# Antibody Fv design against an MGMT family protein

This site asks a binder to cover greasy side chains while accommodating the charged ones around them. The target is an MGMT family protein from a Bryobacteraceae bacterium, and the site is a largely helical surface where tryptophans and leucines lie among arginines, a lysine and a glutamate. Every structure and outcome described here is computed, and none rests on a binding measurement.

Target sequence: MKLEEFRAIVRCIERGQVMTYAQVAAAAGYPTGARQVVWSLKACPPDVPWHRVVGKGLEVRLSGLPGLEQITRLELEGWRVRGRKLVRLEEESQSQLKAPRTTRRKNAAKTW

Starting Fv: VH: QVQLLESGAELARPGASVKLSCKASGYTFTGYITQWVRQRPGQGLEWIGAILPRSGITRYSQKFKGKATLTADTSSSTASMQLSSLASEDSAVYYCARGNTLIDYWGQGTSVTVSS VL: DIQMTQSPSSLSASLGGKVTITCKANQDIDENVAWYQHKPGKGPRLLIYYAFPLYSGISSRFSGSGSGRDYSFSISNLEPEDAATYYCLQEDDDSVTFGGGTKLEIK

The two are predicted to dock like this:
Amino acid sequence: MKLEEFRAIVRCIERGQVMTYAQVAAAAGYPTGARQVVWSLKACPPDVPWHRVVGKGLEVRLSGLPGLEQITRLELEGWRVRGRKLVRLEEESQSQLKAPRTTRRKNAAKTW
Amino acid sequence: QVQLLESGAELARPGASVKLSCKASGYTFTGYITQWVRQRPGQGLEWIGAILPRSGITRYSQKFKGKATLTADTSSSTASMQLSSLASEDSAVYYCARGNTLIDYWGQGTSVTVSS
Amino acid sequence: DIQMTQSPSSLSASLGGKVTITCKANQDIDENVAWYQHKPGKGPRLLIYYAFPLYSGISSRFSGSGSGRDYSFSISNLEPEDAATYYCLQEDDDSVTFGGGTKLEIK
């Protein structure tokens, strides 16, 4: 079980940055381990910035209260969340010319 | 060191209300979900609900909607639960707990006794 | 609402032995199950989460297994301090559900 290796990668994510579960897994040398990255973040020490790990396409995969807390922490770090997708303010301004509506996922725990 | 210090035992009559408190220390209170669980005598654990202290957003077990009200005071790092319309079946030990996507630390429990 | 049926409700076993406790959900819970130890006068202690991984500092004598609706928890090499009540717990998007508990006695 490579949980501490994943946590070590996540500790390196700086404020205002994110990684996907797959990117964390690949960076730890286990590119098929995205599900185990989820395990490493569910019961991690408080110094692990679990909120900086998101799903493919910069989507918040956690639902319920944990998902709301993740969104809150990310917004405090300079992200804007449209539905469940992260954008930066500069990127949001540029993308407003395309598609104003966002789509939410109902069951984030099943898609990593 | 993470600590959740719960308020003292309560004795109440049926129909009354009580307010239980849970003082957090050793961690950033606003960065974690606070959970409430009870255990009736001779029974298992029952989840009551949870609160995000930063936003005040709550979730309740269906059984406890209208019974329990969760609040949080970020300035004192204290979560509170008010239990209303108390009945004998509400006699239990009530726990507060901390979750970081998972419940990992628990308070010592607060005994509530409802007697006519 | 998700319901967790835990069995057995009580169990007695000898030192050095092995026990297995089960929880069955009324729907698929995609391994979102945790196992807790609860001793009188203390708050519960997290042992296993997401069906399989051990919580930090937990002995490898504890193990979890299962999929879909059916999950198991085992303790090998039983020690006197393993006497406790054990609970499964499921967490979904908006709720948390405990199993009914299993009281383990060491004889």

Numbering is sequential along each chain, not by an antibody scheme. Binder residues are marked heavy or light, and unmarked residues belong to the target. In the starting model, the heavy chain covers L65, P66 and L68, reaches E69 and R73, and sets CDR-H3 against K42, W50 and L62. The light chain surrounds W39 and offers two acidic side chains to R35. Each variant is built on, and compared with, the best design so far, called the template.

Variant 1. Light D93E, in CDR-L3, is predicted to be harmless, with no real gain either. The aspartate hydrogen-bonds to S63 in a target loop, whereas the glutamate, one carbon longer, only rests against it. A few contacts elsewhere also disappear, including the hydrogen bond from heavy T101 to the K42 backbone. The S63 bond therefore seems to count for little, and the starting design remains the template.

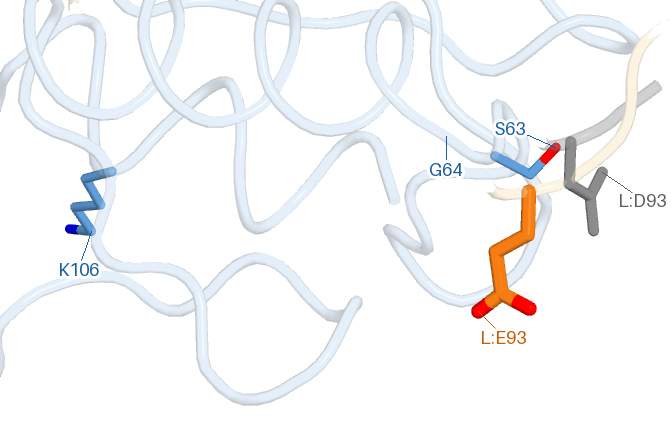
Light D93E near target S63 and G64, with the old side chain in gray, the new one in orange and target residues in blue. Here and below, any dashes link polar atoms that lie close in one sampled model; the description keeps to bonds found in a majority of the models.

Variant 2. Heavy R59F with heavy T101A has a strongly negative predicted effect. In the template, heavy R59 of CDR-H2 lies against L65, while heavy T101 of CDR-H3 touches L62 and hydrogen-bonds to the K42 backbone. The variant cannot be placed reliably on the target, so its contacts are unknown. A rigid ring may fit poorly where a flexible arginine lies, and alanine gives up both bulk and a hydroxyl, but either swap could be responsible. Neither is kept.

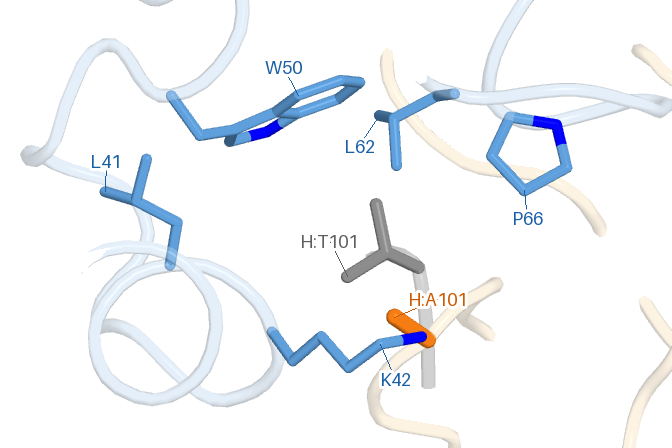
Heavy T101A, laid onto the template's pose, with target K42, W50, L62 and P66.

Variant 3. The pairing of heavy L52F and light Y49D is predicted to be very harmful. Heavy L52 normally meets L65 and L68. Light Y49, a framework residue, lies against W39, K42 and A43 and hydrogen-bonds to R7 and the W39 backbone. No dependable binding geometry emerges for the variant. Aspartate probably cannot replace so broad an aromatic surface, and phenylalanine may crowd the leucines, though the two effects cannot be separated. The template stands.

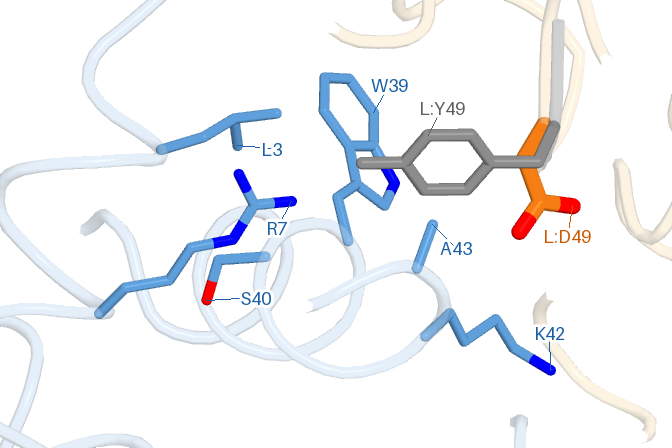
Light Y49D, laid onto the template's pose, with target R7, W39, K42 and A43.

Variant 4. For heavy G31D, in CDR-H1, the predicted effect is positive. Glycine offers only a backbone hydrogen bond to R73. Aspartate keeps that bond and adds a side chain that leans against the arginine. The extra contact and complementary charge plausibly outweigh the nearness of E69, which is also negative. The gain comes even though light D30 loses its salt bridge to R35 and light D93 its hydrogen bond to S63. This variant becomes the template.

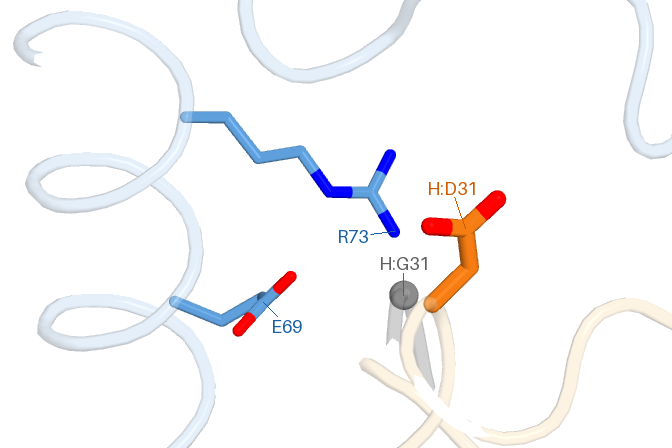
Heavy G31D beside target E69 and R73.

Variant 5. Light E31I together with light D93Q is predicted to be harmful. The first swap, in CDR-L1, trades a salt bridge with R35 for a hydrophobic contact with W39. The second puts glutamine against S63, which the aspartate only grazes in this template. Light Y49 meanwhile loses both its contact with W39 and its hydrogen bond to that residue's backbone. Losing the charge pair and disturbing the tyrosine could explain the decline, although neither swap is tested alone. Both are dropped.

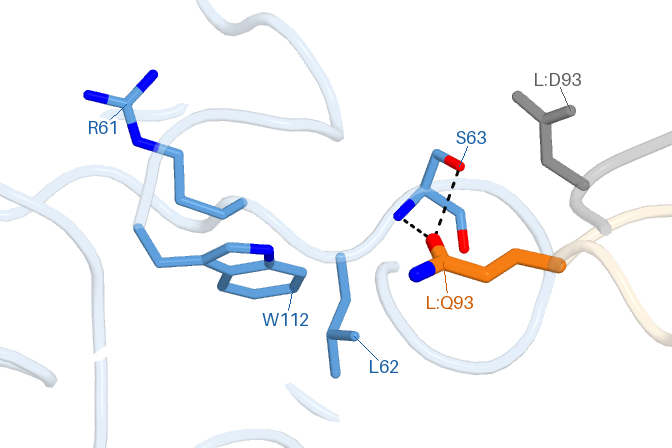
Light D93Q near target L62 and S63, with the old binder laid onto the new pose.

Variant 6. With heavy A50L, the predicted effect is sharply negative. This CDR-H2 alanine only just reaches L65, so a leucine might seem a way to extend the hydrophobic contact. Instead, the model no longer settles on a credible complex. The likely reading is that there is too little room, and that the larger side chain displaces L65 or neighboring binder residues. Alanine stays.

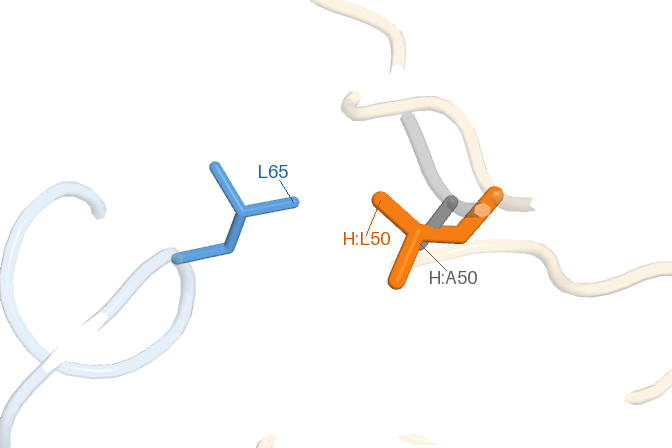
Heavy A50L next to target L65.

Variant 7. Combining heavy R59F with light F52K is predicted to do severe harm. The swaps replace the arginine that lies along L65 and the CDR-L2 phenylalanine that lies on W39, and the variant's placement is too uncertain to read contacts from. Lysine removes a ring from the tryptophan and brings positive charge toward an already basic region. Heavy R59F has now appeared in two badly affected variants, which makes it suspect without isolating it. The template is unchanged.

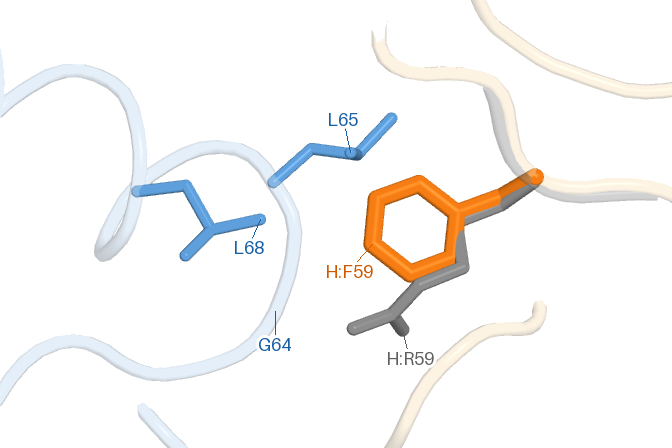
Heavy R59F, laid onto the template's pose, with target G64, L65 and L68.

Variant 8. Light Y50D and light P53Y, both in CDR-L2, together have a large negative predicted effect. In the template, light Y50 lies against W39 and K42, and light P53 also touches W39. The variant yields no trustworthy pose. An aspartate might suit the nearby positive charges, but it removes a ring that covers the tryptophan, while replacing proline adds bulk and may loosen the loop. Either could spoil the fit, and neither is carried forward.

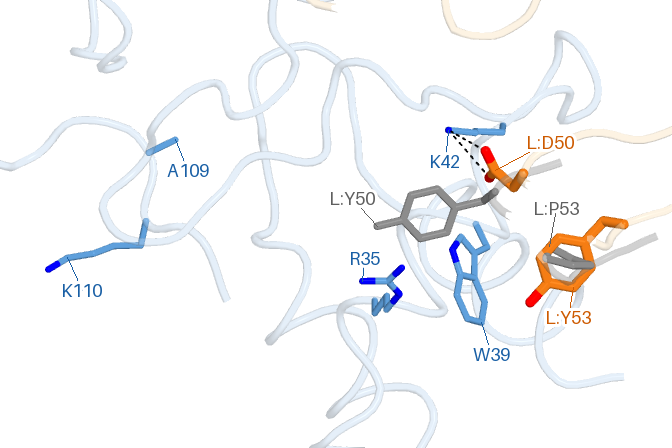
Light Y50D and light P53Y with target R35, W39 and K42.

Variant 9. Heavy I33R plus light D30Y is predicted to be harmful. Arginine at this CDR-H1 position still touches L65 and P66, as isoleucine does, but it brings a charge to a nonpolar patch. Light D30 in this template forms a salt bridge with K110, near the target's C-terminus, and tyrosine keeps the contact without the charge pairing. Both changes are plausible costs, and the pair is set aside.

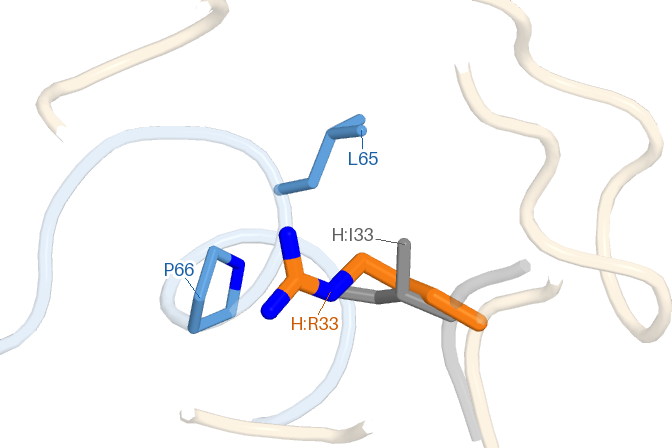
Heavy I33R against target L65 and P66.

Variant 10. The predicted effect of light Q27N is neutral. Neither the glutamine nor the shorter asparagine makes a lasting contact with the target, so trimming this CDR-L1 amide apparently changes little at the interface. The template keeps glutamine.

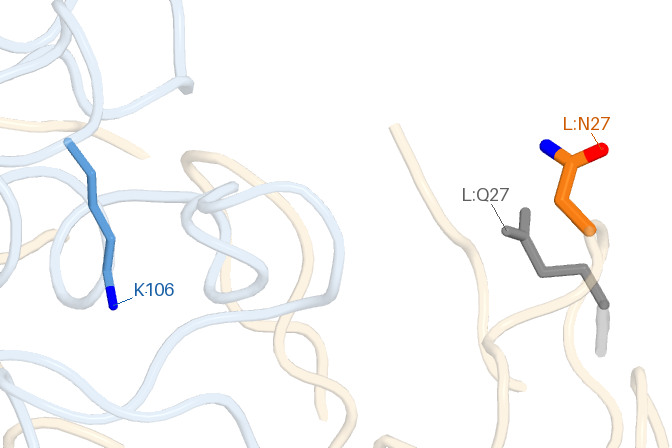
Light Q27N with target K106.

Variant 11. Heavy T101N is predicted to be harmless but no improvement. In the current template, threonine touches K42, L62 and P66 and makes a backbone hydrogen bond to K42. Asparagine retains only the contact with K42, while light D93 regains its hydrogen bond to S63. The threonine's other contacts seem to be modest in value, or else are offset by that bond. The swap is not adopted.

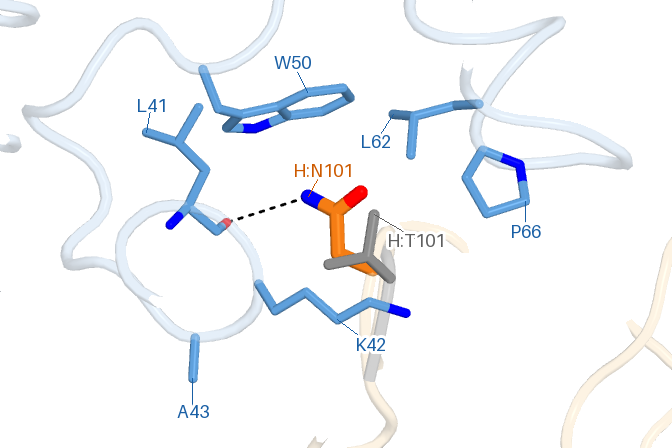
Heavy T101N among target K42, W50, L62 and P66.

Variant 12. For heavy T101F with light F52L, the predicted effect is positive. Phenylalanine keeps the contacts with K42, L62 and P66 and also reaches W50, although the backbone hydrogen bond is gone. A large nonpolar ring plausibly fills this hydrophobic recess better than a small polar side chain. Leucine at light 52 preserves the contact with W39, and light D93 again bonds to S63. The added contact points to the heavy-chain swap, but the credit cannot be divided. Both swaps enter the template.

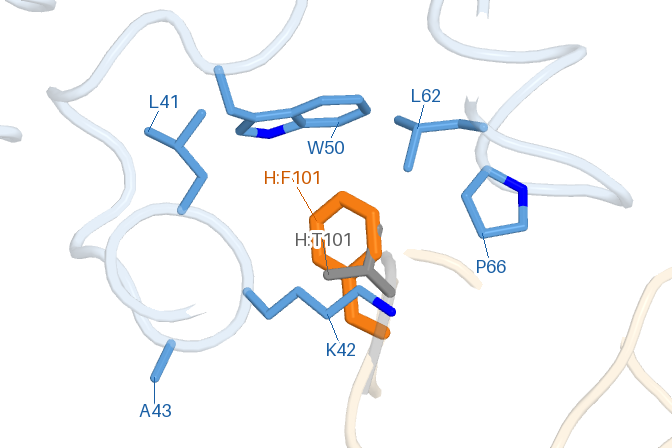
Heavy T101F among target K42, W50, L62 and P66.

Variant 13. Heavy P53T and heavy L102V are jointly predicted to be helpful. Position 53, in CDR-H2, has no persistent contact with the target as either proline or threonine. In CDR-H3, leucine lies against K42 and A43, whereas the smaller valine only brushes K42. These contacts do not explain the gain, which might come from how the loops settle. The template takes both swaps.

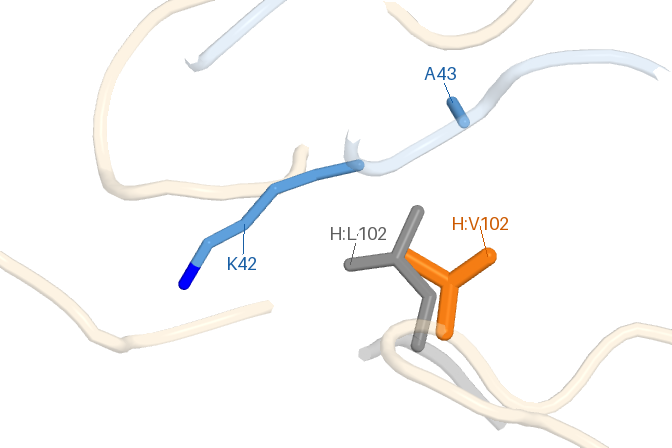
Heavy L102V beside target K42 and A43.

Variant 14. Light D93G has a positive predicted effect. The aspartate makes only glancing contact with S63 and G64 in this template, while glycine forms a backbone-to-backbone hydrogen bond with L65. Having no side chain probably lets CDR-L3 approach the target loop more closely, which would also fit the lack of gain from glutamate. Elsewhere, heavy D31 forms a salt bridge with R73, light E91 forms one with K42, and heavy R54 settles against E69. This variant is the new template.

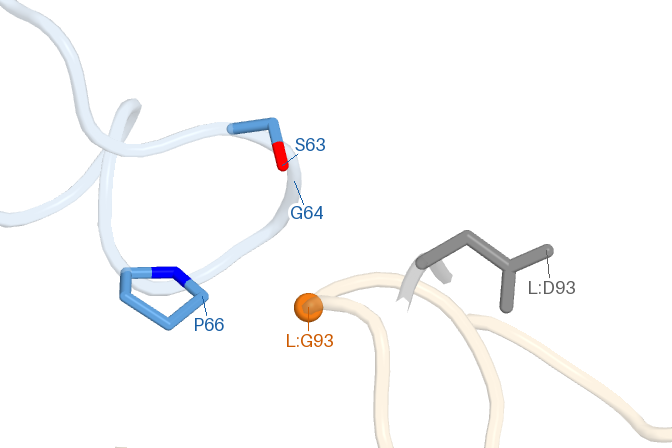
Light D93G near target S63, G64 and P66, with the old binder laid onto the new pose.

Variant 15. Heavy I57V is predicted to make no appreciable difference. Isoleucine at this CDR-H2 position spans L65 and L68, and valine, one carbon smaller, reaches only L65. The contact with L68 appears dispensable, perhaps because other residues also cover that leucine. Isoleucine is retained.

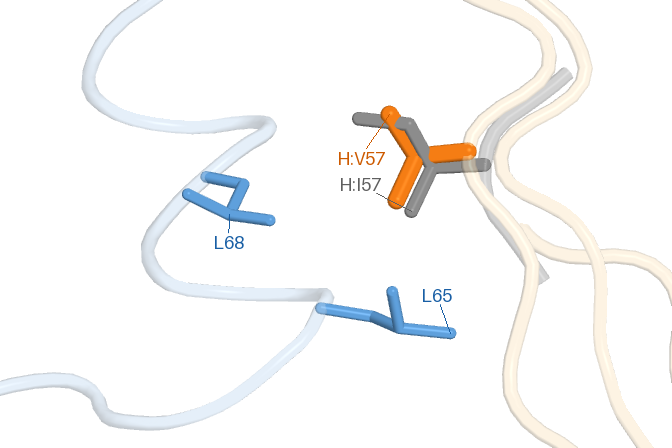
Heavy I57V against target L65 and L68.

The best design overall is variant 14, which carries heavy G31D, P53T, T101F and L102V, and light F52L and D93G. It is predicted to be far better than the start, and its interface is modelled with confidence.

Final Fv: VH: QVQLLESGAELARPGASVKLSCKASGYTFTDYITQWVRQRPGQGLEWIGAILTRSGITRYSQKFKGKATLTADTSSSTASMQLSSLASEDSAVYYCARGNFVIDYWGQGTSVTVSS VL: DIQMTQSPSSLSASLGGKVTITCKANQDIDENVAWYQHKPGKGPRLLIYYALPLYSGISSRFSGSGSGRDYSFSISNLEPEDAATYYCLQEDGDSVTFGGGTKLEIK

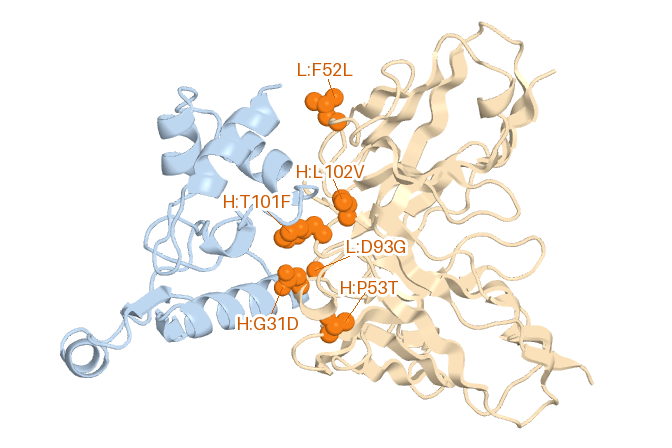
The whole final complex, with the target in pale blue, the binder in pale orange and side chains that differ from the start as orange spheres.

The predictions favor a binder that covers this target's nonpolar patches and pairs with the charges at their edges. Heavy I33, L52 and I57 supply aliphatic side chains for L65, P66 and L68, helped by heavy R59, and the ring of heavy F101 sits among K42, W50, L62 and P66. Around W39, K42 and A43, the favored arrangement keeps tyrosines at light 49 and 50 and nonpolar residues at light 52 and 53. Acidic side chains belong at heavy 31 for R73, light 30 and 31 for R35, and light 91 for K42, while heavy R54 pairs with E69. At light 93, glycine is preferred, allowing a backbone bond to L65.

The clearest thing to avoid is a bulky replacement such as leucine at heavy 50. With less certainty, since these swaps come only in pairs, the predictions also disfavor phenylalanine at heavy 52 or 59, alanine at heavy 101, tyrosine at light 53, removal of the CDR-L1 acids, and charged residues in place of the side chains at heavy 33 and light 49, 50 and 52.